The target was a bacterial response regulator receiver domain: MRKVAGLERILLIDDDEMANFIHQRAIKKLELDVQVDVAHDGVVALDILKSNRSPNLIFLDIRMPRMDGWEFLEEYRKLNSNEKERIIILMLTTSLNPDDQERSQKFEEISLYINKPLSPEKLETIIEQFFKNAV

The starting design was a 71-residue minibinder: MAYDVELLRREEETPDSQRARVRIDGRSYMVQALKDGEVVAHLIEDGKYRGEPILLPPEVAEEVRRALRSQ

Backbone model:
Amino acid sequence: MRKVAGLERILLIDDDEMANFIHQRAIKKLELDVQVDVAHDGVVALDILKSNRSPNLIFLDIRMPRMDGWEFLEEYRKLNSNEKERIIILMLTTSLNPDDQERSQKFEEISLYINKPLSPEKLETIIEQFFKNAV
Amino acid sequence: MAYDVELLRREEETPDSQRARVRIDGRSYMVQALKDGEVVAHLIEDGKYRGEPILLPPEVAEEVRRALRSQ
């Protein structure tokens, strides 16, 4: 099991069961020493953020029932938490729509806007970019 | 084993995957073919997903990929 400094908990926010299966499998293939939580909508995701299971890395899907990814980000912005400074949020999409890409740039909370699905290779690149530079 | 795979409808395509509805031996699935050649499938019955997604065996995955390459 690989330990990555600053990466202890991953939260997948996505109502798509196939996506969650694929992404959990990709994480498992990297043999990371991390806990993975899944939230099927933004409301559940916010509850997790308010608990003692706050993540270090969030993969946020845009299109979800009840509370979509954009609505989640608006609520996330309202949270008063010390934990937020240690949380990286990546927004996931099936299409790199220019309108959504432009909208994502208006949210400081989003570190990257990327295509689904996450592969082990993409996940490794993300880890190198955001976590492993601290040796 | 030979499998009877029929492409029913293409759903989504990204640079790294294709998602489609297929029929495999008379049963409907949503499948997602990944860049590494793996195919994930989720059974659809009566308009609803059933059970959990699964990883298709390599020989079935190949037949699905073949169907996705043809029209």
């Amino acid at each position: 099991m690989r330990k990555v400094a600053g990466l202890e908990r991953i939260l997948l926010i996505d109502d798509d069961e196939m996506a969650n299966f694929i992404h959990q499998r990709a994480i498992k293939k990297l043999e990371l020493d991390v806990q993975v939580d899944v939230a099927h909508d933004g409301v559940v995701a916010l509850d997790i953020l308010k608990s003692n299971r706050s993540p270090n890395l969030i993969f946020l899907d845009i299109r979800m029932p009840r509370m979509d990814g954009w609505e989640f980000l608006e609520e996330y912005r309202k949270l008063n938490s010390n934990e937020k400074e240690r949380i990286i949020i990546l927004m996931l999409t099936t299409s790199l729509n220019p309108d959504d890409q432009e909208r994502s740039q208006k949210f400081e909370e989003i570190s990257l806007y990327i295509n689904k699905p996450l592969s082990p290779e993409k996940l490794e690149t993300i880890i190198e970019q955001f976590f492993k530079n601290a040796v | 084993m030979a499998y009877d795979v029929e492409l029913l409808r293409r759903e989504e395509e990204t640079p790294d995957s294709q998602r489609a509805r297929v029929r495999i031996d008379g049963r409907s699935y949503m499948v997602q073919a990944l860049k590494d050649g793996e195919v994930v499938a989720h059974l659809i019955e009566d308009g609803k997903y059933r059970g959990e997604p699964i990883l298709l065996p390599p020989e079935v995955a190949e037949e699905v990929r073949r169907a996705l390459r043809s029209q």

The site centered on a helical stretch of the target bearing E17, M18, F21, I22, R25 and K29, along with loop residues D16, T94, K116 and P117 and helical K122. The binder laid its strands across the hydrophobic M18, F21 and I22, and formed salt bridges with charged residues around them. All structures and effects on binding were computed, not measured. Each step modified the baseline, the best design up to that point, and replacements always refer to binder residues.

## Step 1: L34F + E38D

L34F + E38D gave a far poorer predicted binder. Binder L34, on strand 3, had rested against target I22, while E38, on strand 4, had formed salt bridges with target R25 and K29. The variant could not be placed reliably, so neither the bulkier ring nor the shorter acid could be singled out.

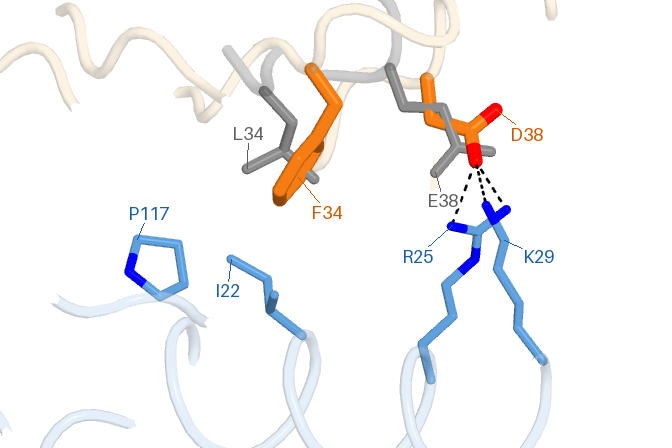
L34F + E38D near target I22, R25, K29 and P117, with old side chains gray, new ones orange and target residues blue. The close-ups each come from a single predicted structure, whose polar contacts are dashed; the text counts only contacts that most of the models share.

## Step 2: T14M + E38G

T14M + E38G was predicted to be deleterious. On strand 1, methionine still met target T94 but lacked threonine's hydrogen bond to the target K116 backbone. Glycine gave up E38's salt bridges. Binder D36 now paired with target R25, and binder P15 met target N115, apparently without compensating.

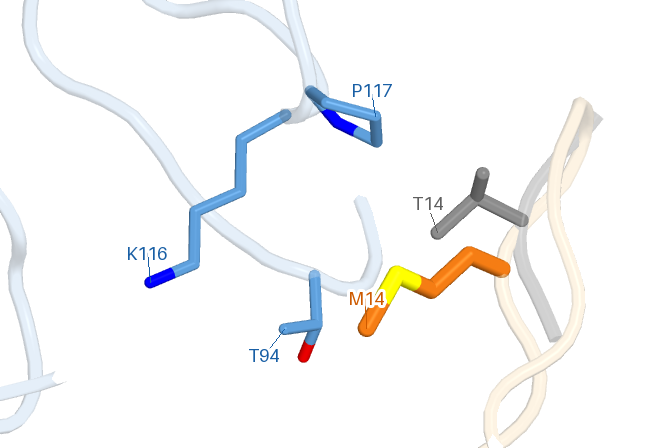
T14M beside target T94, K116 and P117.

## Step 3: I54V

I54V was predicted to be neutral. Both side chains only grazed target F21 from a binder loop, which probably left little to lose by removing one carbon.

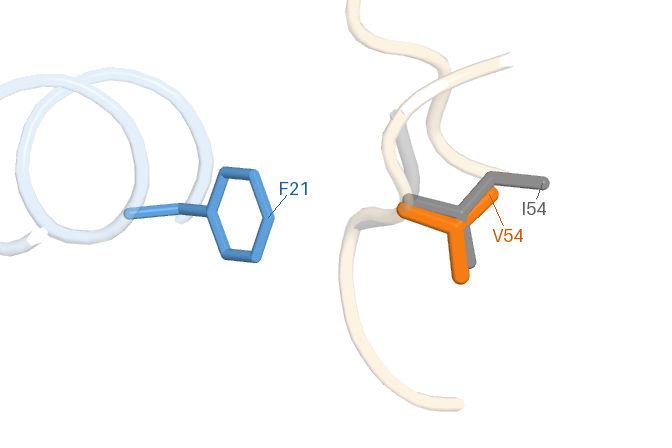
I54V beside target F21.

## Step 4: R19K

With R19K, the design became a poorer predicted binder. Lysine preserved the salt bridge from strand 2 to target D16 but lost arginine's contact with target M18. Charge alone therefore seemed insufficient: arginine's longer, flat-ended side chain could serve both neighbors.

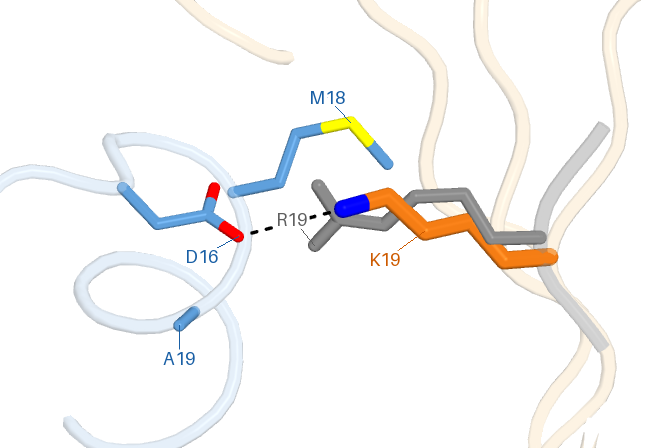
R19K with target D16, M18 and A19.

## Step 5: S17D + D36F

The pair S17D + D36F was deleterious in the prediction. Binder position 17 lost its contact with target P117, and phenylalanine exchanged D36's salt bridge to target K29 for a glancing touch on target E121. Binder L55 gained contact with target R25, but E12 and T14 left target T94, and binder D16 left target K122, suggesting a shifted pose.

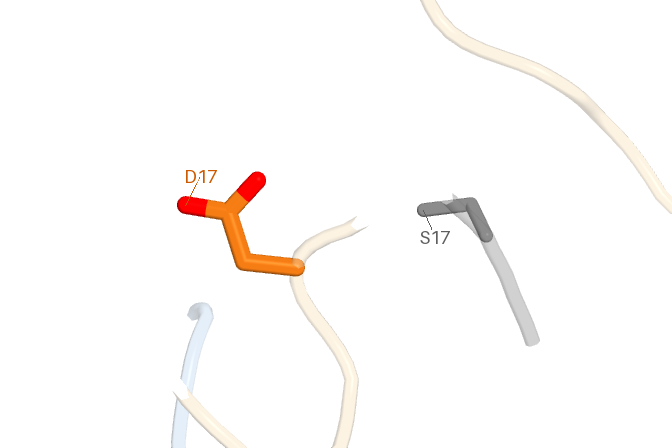
S17D, with the old binder superimposed on the new pose and no target residue near enough to draw.

## Step 6: H42Q

H42Q produced a better predicted binder and became the baseline. Histidine on strand 4 had lain against target E17 and M18. Glutamine kept the M18 contact and formed a hydrogen bond to E17, plausibly because its flexible arm positioned a donor better than the ring could.

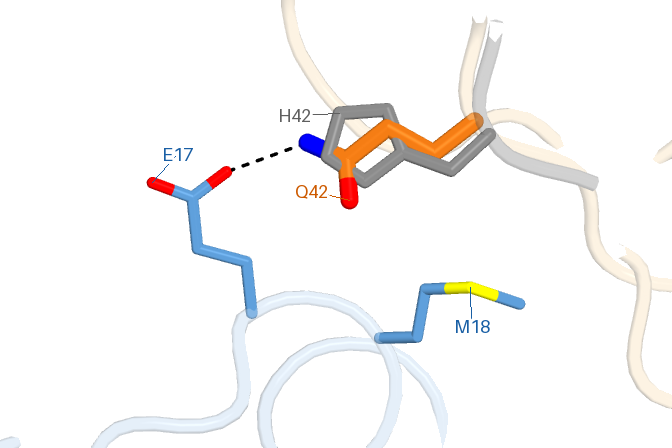
H42Q with target E17 and M18.

## Step 7: Q32Y + V40P

Q32Y + V40P was predicted to be deleterious. Tyrosine on strand 3 extended glutamine's contact with target I22 to M18 and P117. Proline kept valine's contacts with target F21 and I22 but lost M18. Binder R19 also disengaged from target D16 and M18, and T14 moved from target T94 to N115. Either the large ring or proline, which lacks the backbone NH used in strand pairing, could have disturbed the fit.

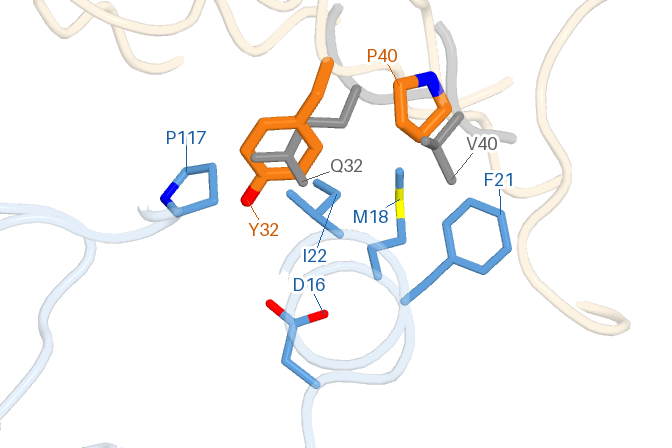
Q32Y + V40P among target D16, M18, F21, I22 and P117.

## Step 8: R19K + A41G

A poorer predicted binder resulted from R19K + A41G. Lysine again paired with target D16 without engaging M18, while binder position 41 only brushed M18 as either residue. Given step 4, R19K may have accounted for the loss.

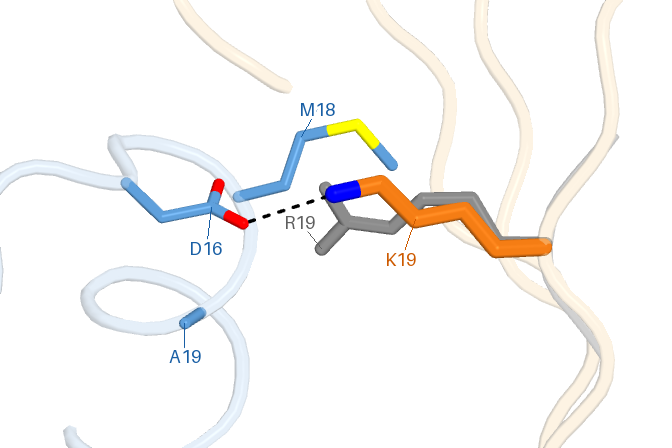
R19K near target D16, M18 and A19.

## Step 9: Q18E + I54W

Q18E + I54W was predicted to be beneficial, and both replacements joined H42Q in the baseline. Binder position 18, on strand 2, had no persistent target contact before or after, and tryptophan skimmed target F21 as isoleucine had. The contacts did not explain the gain, and neither replacement was tested alone.

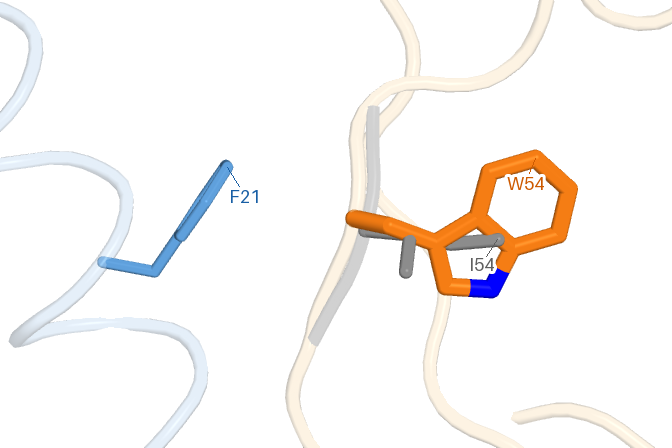
I54W beside target F21.

## Step 10: E12R + Y29W

E12R + Y29W made a much poorer predicted binder. In this baseline, E12 on strand 1 both lay against target T94 and hydrogen-bonded to it. Arginine stayed against T94 but traded the hydrogen bond for a salt bridge to target D16. Binder position 29 had no lasting target contact as either residue, so any effect there was probably indirect.

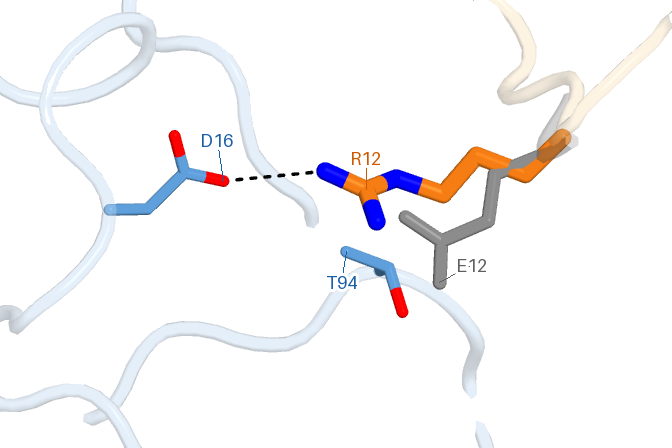
E12R with target D16 and T94.

## Step 11: P53M + W54T

The prediction for P53M + W54T was deleterious. In the binder loop, methionine covered target E17, M18 and F21 as proline had, while threonine lost the slight F21 contact. Binder Q32 gained target M18 and L55 gained target R25, but Q42 lost both M18 and its hydrogen bond to E17. A loosened loop may have displaced Q42.

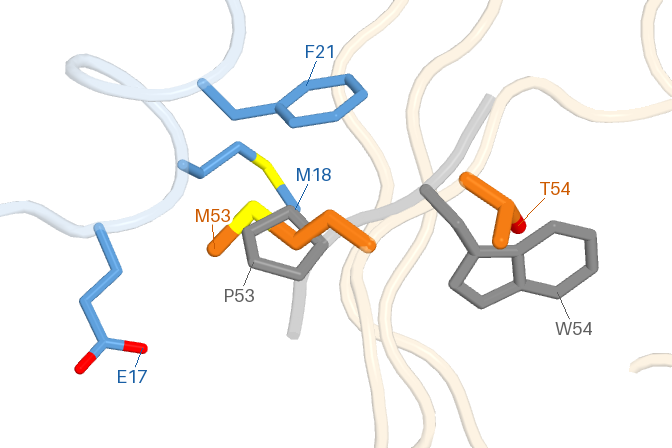
P53M + W54T against target E17, M18 and F21.

## Step 12: E12M + L55V

E12M + L55V was a poorer predicted binder. Methionine remained against target T94 without the hydrogen bond. Valine sat more closely against target F21 and R25 than the loop's leucine had, but this added packing did not rescue the pair.

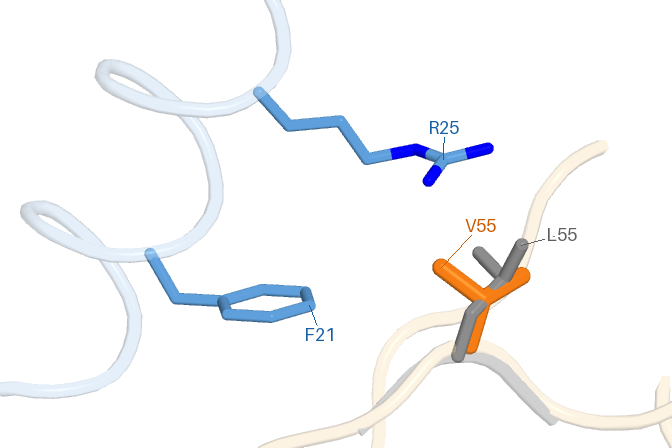
L55V with target F21 and R25.

## Step 13: E12Q + E38Y

E12Q + E38Y was predicted to be strongly deleterious. Glutamine touched target T94 but made no hydrogen bond. Tyrosine leaned on target R25, as binder L55 now did, in place of E38's salt bridges to R25 and K29. Each replacement removed a negative charge, and both may have contributed.

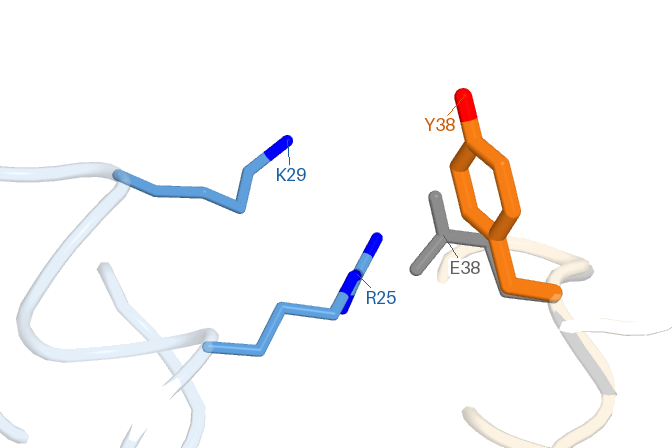
E38Y with target R25 and K29.

## Step 14: Q32E

Q32E left predicted binding essentially unchanged and was not carried forward. Glutamate, similar in shape to glutamine, kept the contact with target I22, and binder D16 gained one with target P117. The added charge appeared to be tolerated.

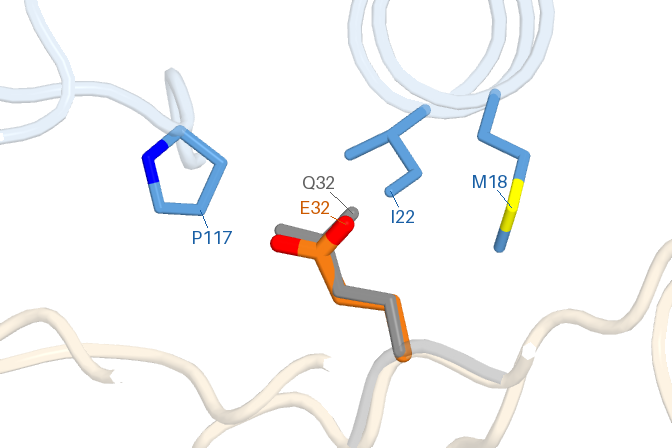
Q32E near target M18, I22 and P117.

## Step 15: E13Y + Q32N

A far poorer predicted binder came from E13Y + Q32N. Tyrosine on strand 1 lost glutamate's marginal contact with target T94, while the shorter asparagine touched target M18 as well as I22. Binder E12 lost its hydrogen bond to T94 and R19 its contact with M18, so the cost may have arisen through these other positions.

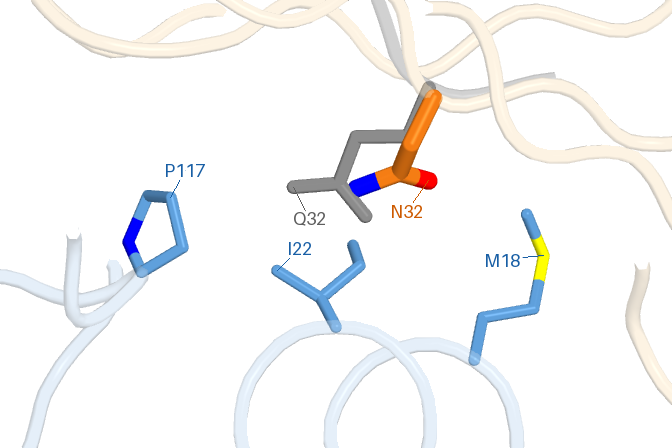
Q32N near target M18, I22 and P117.

## Step 16: L34T + L55P

L34T + L55P was strongly deleterious in the prediction. Leucine 34 had covered target I22, and leucine 55 had lightly touched target F21 and R25. No dependable pose emerged. Threonine offers less hydrophobic surface and proline constrains the backbone, but their effects could not be separated.

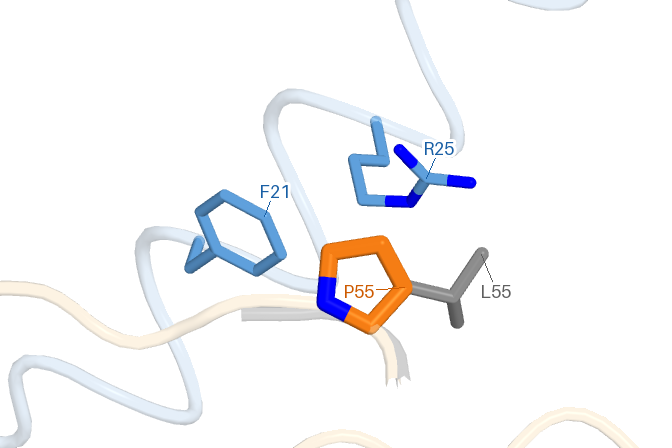
L55P near target F21 and R25.

## Step 17: E12R

E12R alone gave a poorer predicted binder. This time arginine kept both the packing and the hydrogen bond with target T94, so the contacts did not explain the loss. A preference for negative charge would fit every replacement tried here. The larger loss in step 10 suggested that Y29W had added a cost.

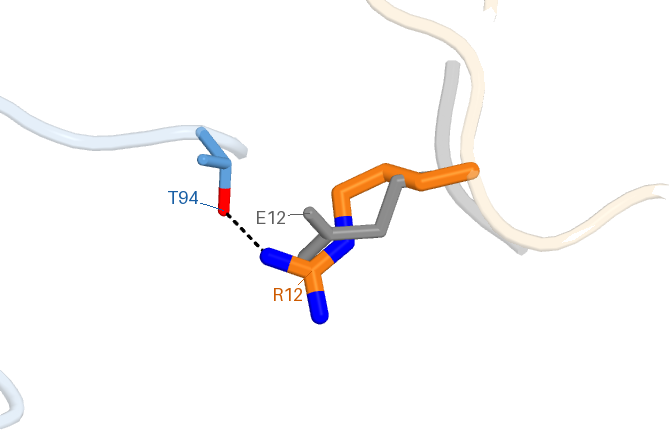
E12R beside target T94.

## Step 18: E38R + A41M

E38R + A41M was predicted to be highly deleterious. The variant had no trustworthy pose. Arginine put positive charge where glutamate had paired with target R25 and K29, making repulsion likely, although the larger methionine at a position that had only grazed target M18 could also have interfered.

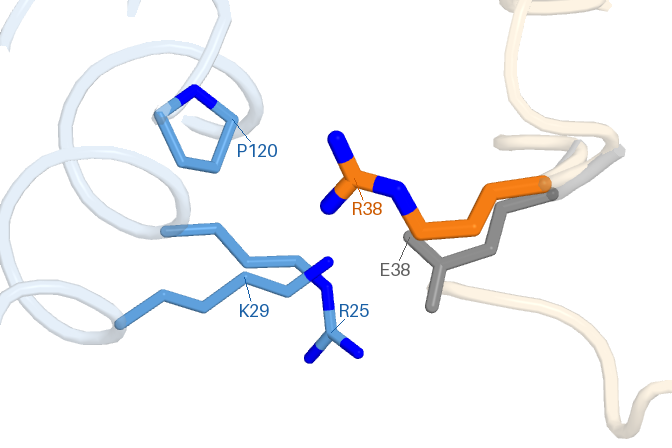
E38R near target R25, K29 and P120, with the variant superimposed on the earlier design's pose.

## Step 19: L34Y + Q42V

L34Y + Q42V yielded a much poorer predicted binder. Tyrosine met target P117 instead of I22. Valine contacted target M18, F21 and I22 but could not hydrogen-bond to E17, which binder Y49 now touched. Binder E12 left target T94 and S17 left target P117, suggesting that the whole binder had slid.

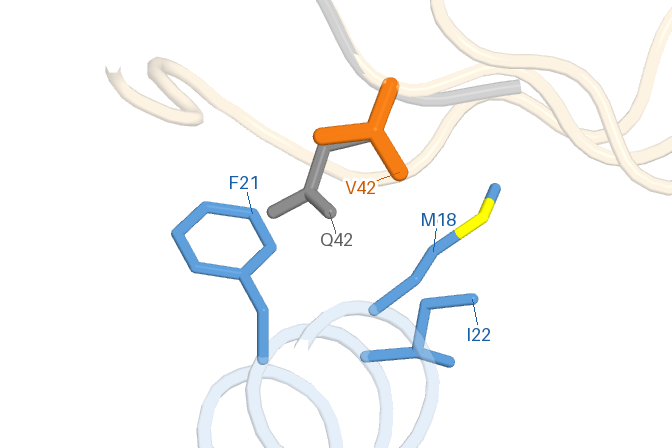
Q42V with target M18, F21 and I22, with the old binder superimposed on the new pose.

## What the target wanted

The best design, from step 9, carried Q18E + H42Q + I54W: MAYDVELLRREEETPDSERARVRIDGRSYMVQALKDGEVVAQLIEDGKYRGEPWLLPPEVAEEVRRALRSQ

It was a far better predicted binder than the starting design, with a confidently modelled interface.

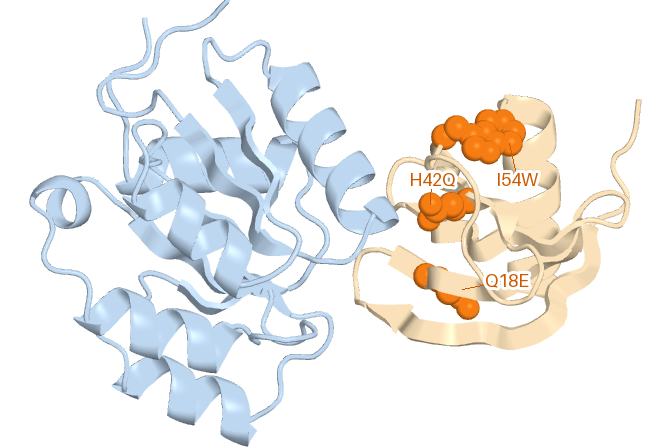
The final complex, with the target pale blue, the binder pale orange and side chains that differ from the start as orange spheres.

The predictions favored a hydrophobic center, with binder M30, L34, V40 and P53 covering target M18, F21 and I22, and either glutamine or glutamate at position 32 against I22. Single replacements gave the clearest preferences: glutamine over histidine at 42 for target E17, arginine over lysine at 19 for target D16 and M18, and glutamate over arginine at 12 beside target T94.

Around this center, the predictions favored keeping acidic binder D16, D36 and E38 opposite target K122, K29 and R25, threonine at 14 for the target K116 backbone, and serine at 17 against target P117. Changes to be avoided included removing or reversing the charge at 38, replacing L34 with an aromatic or small polar residue, and introducing proline at 40 or 55, although these were tested only in pairs. Extra packing did not pay off in the predictions when established polar contacts were lost along the way.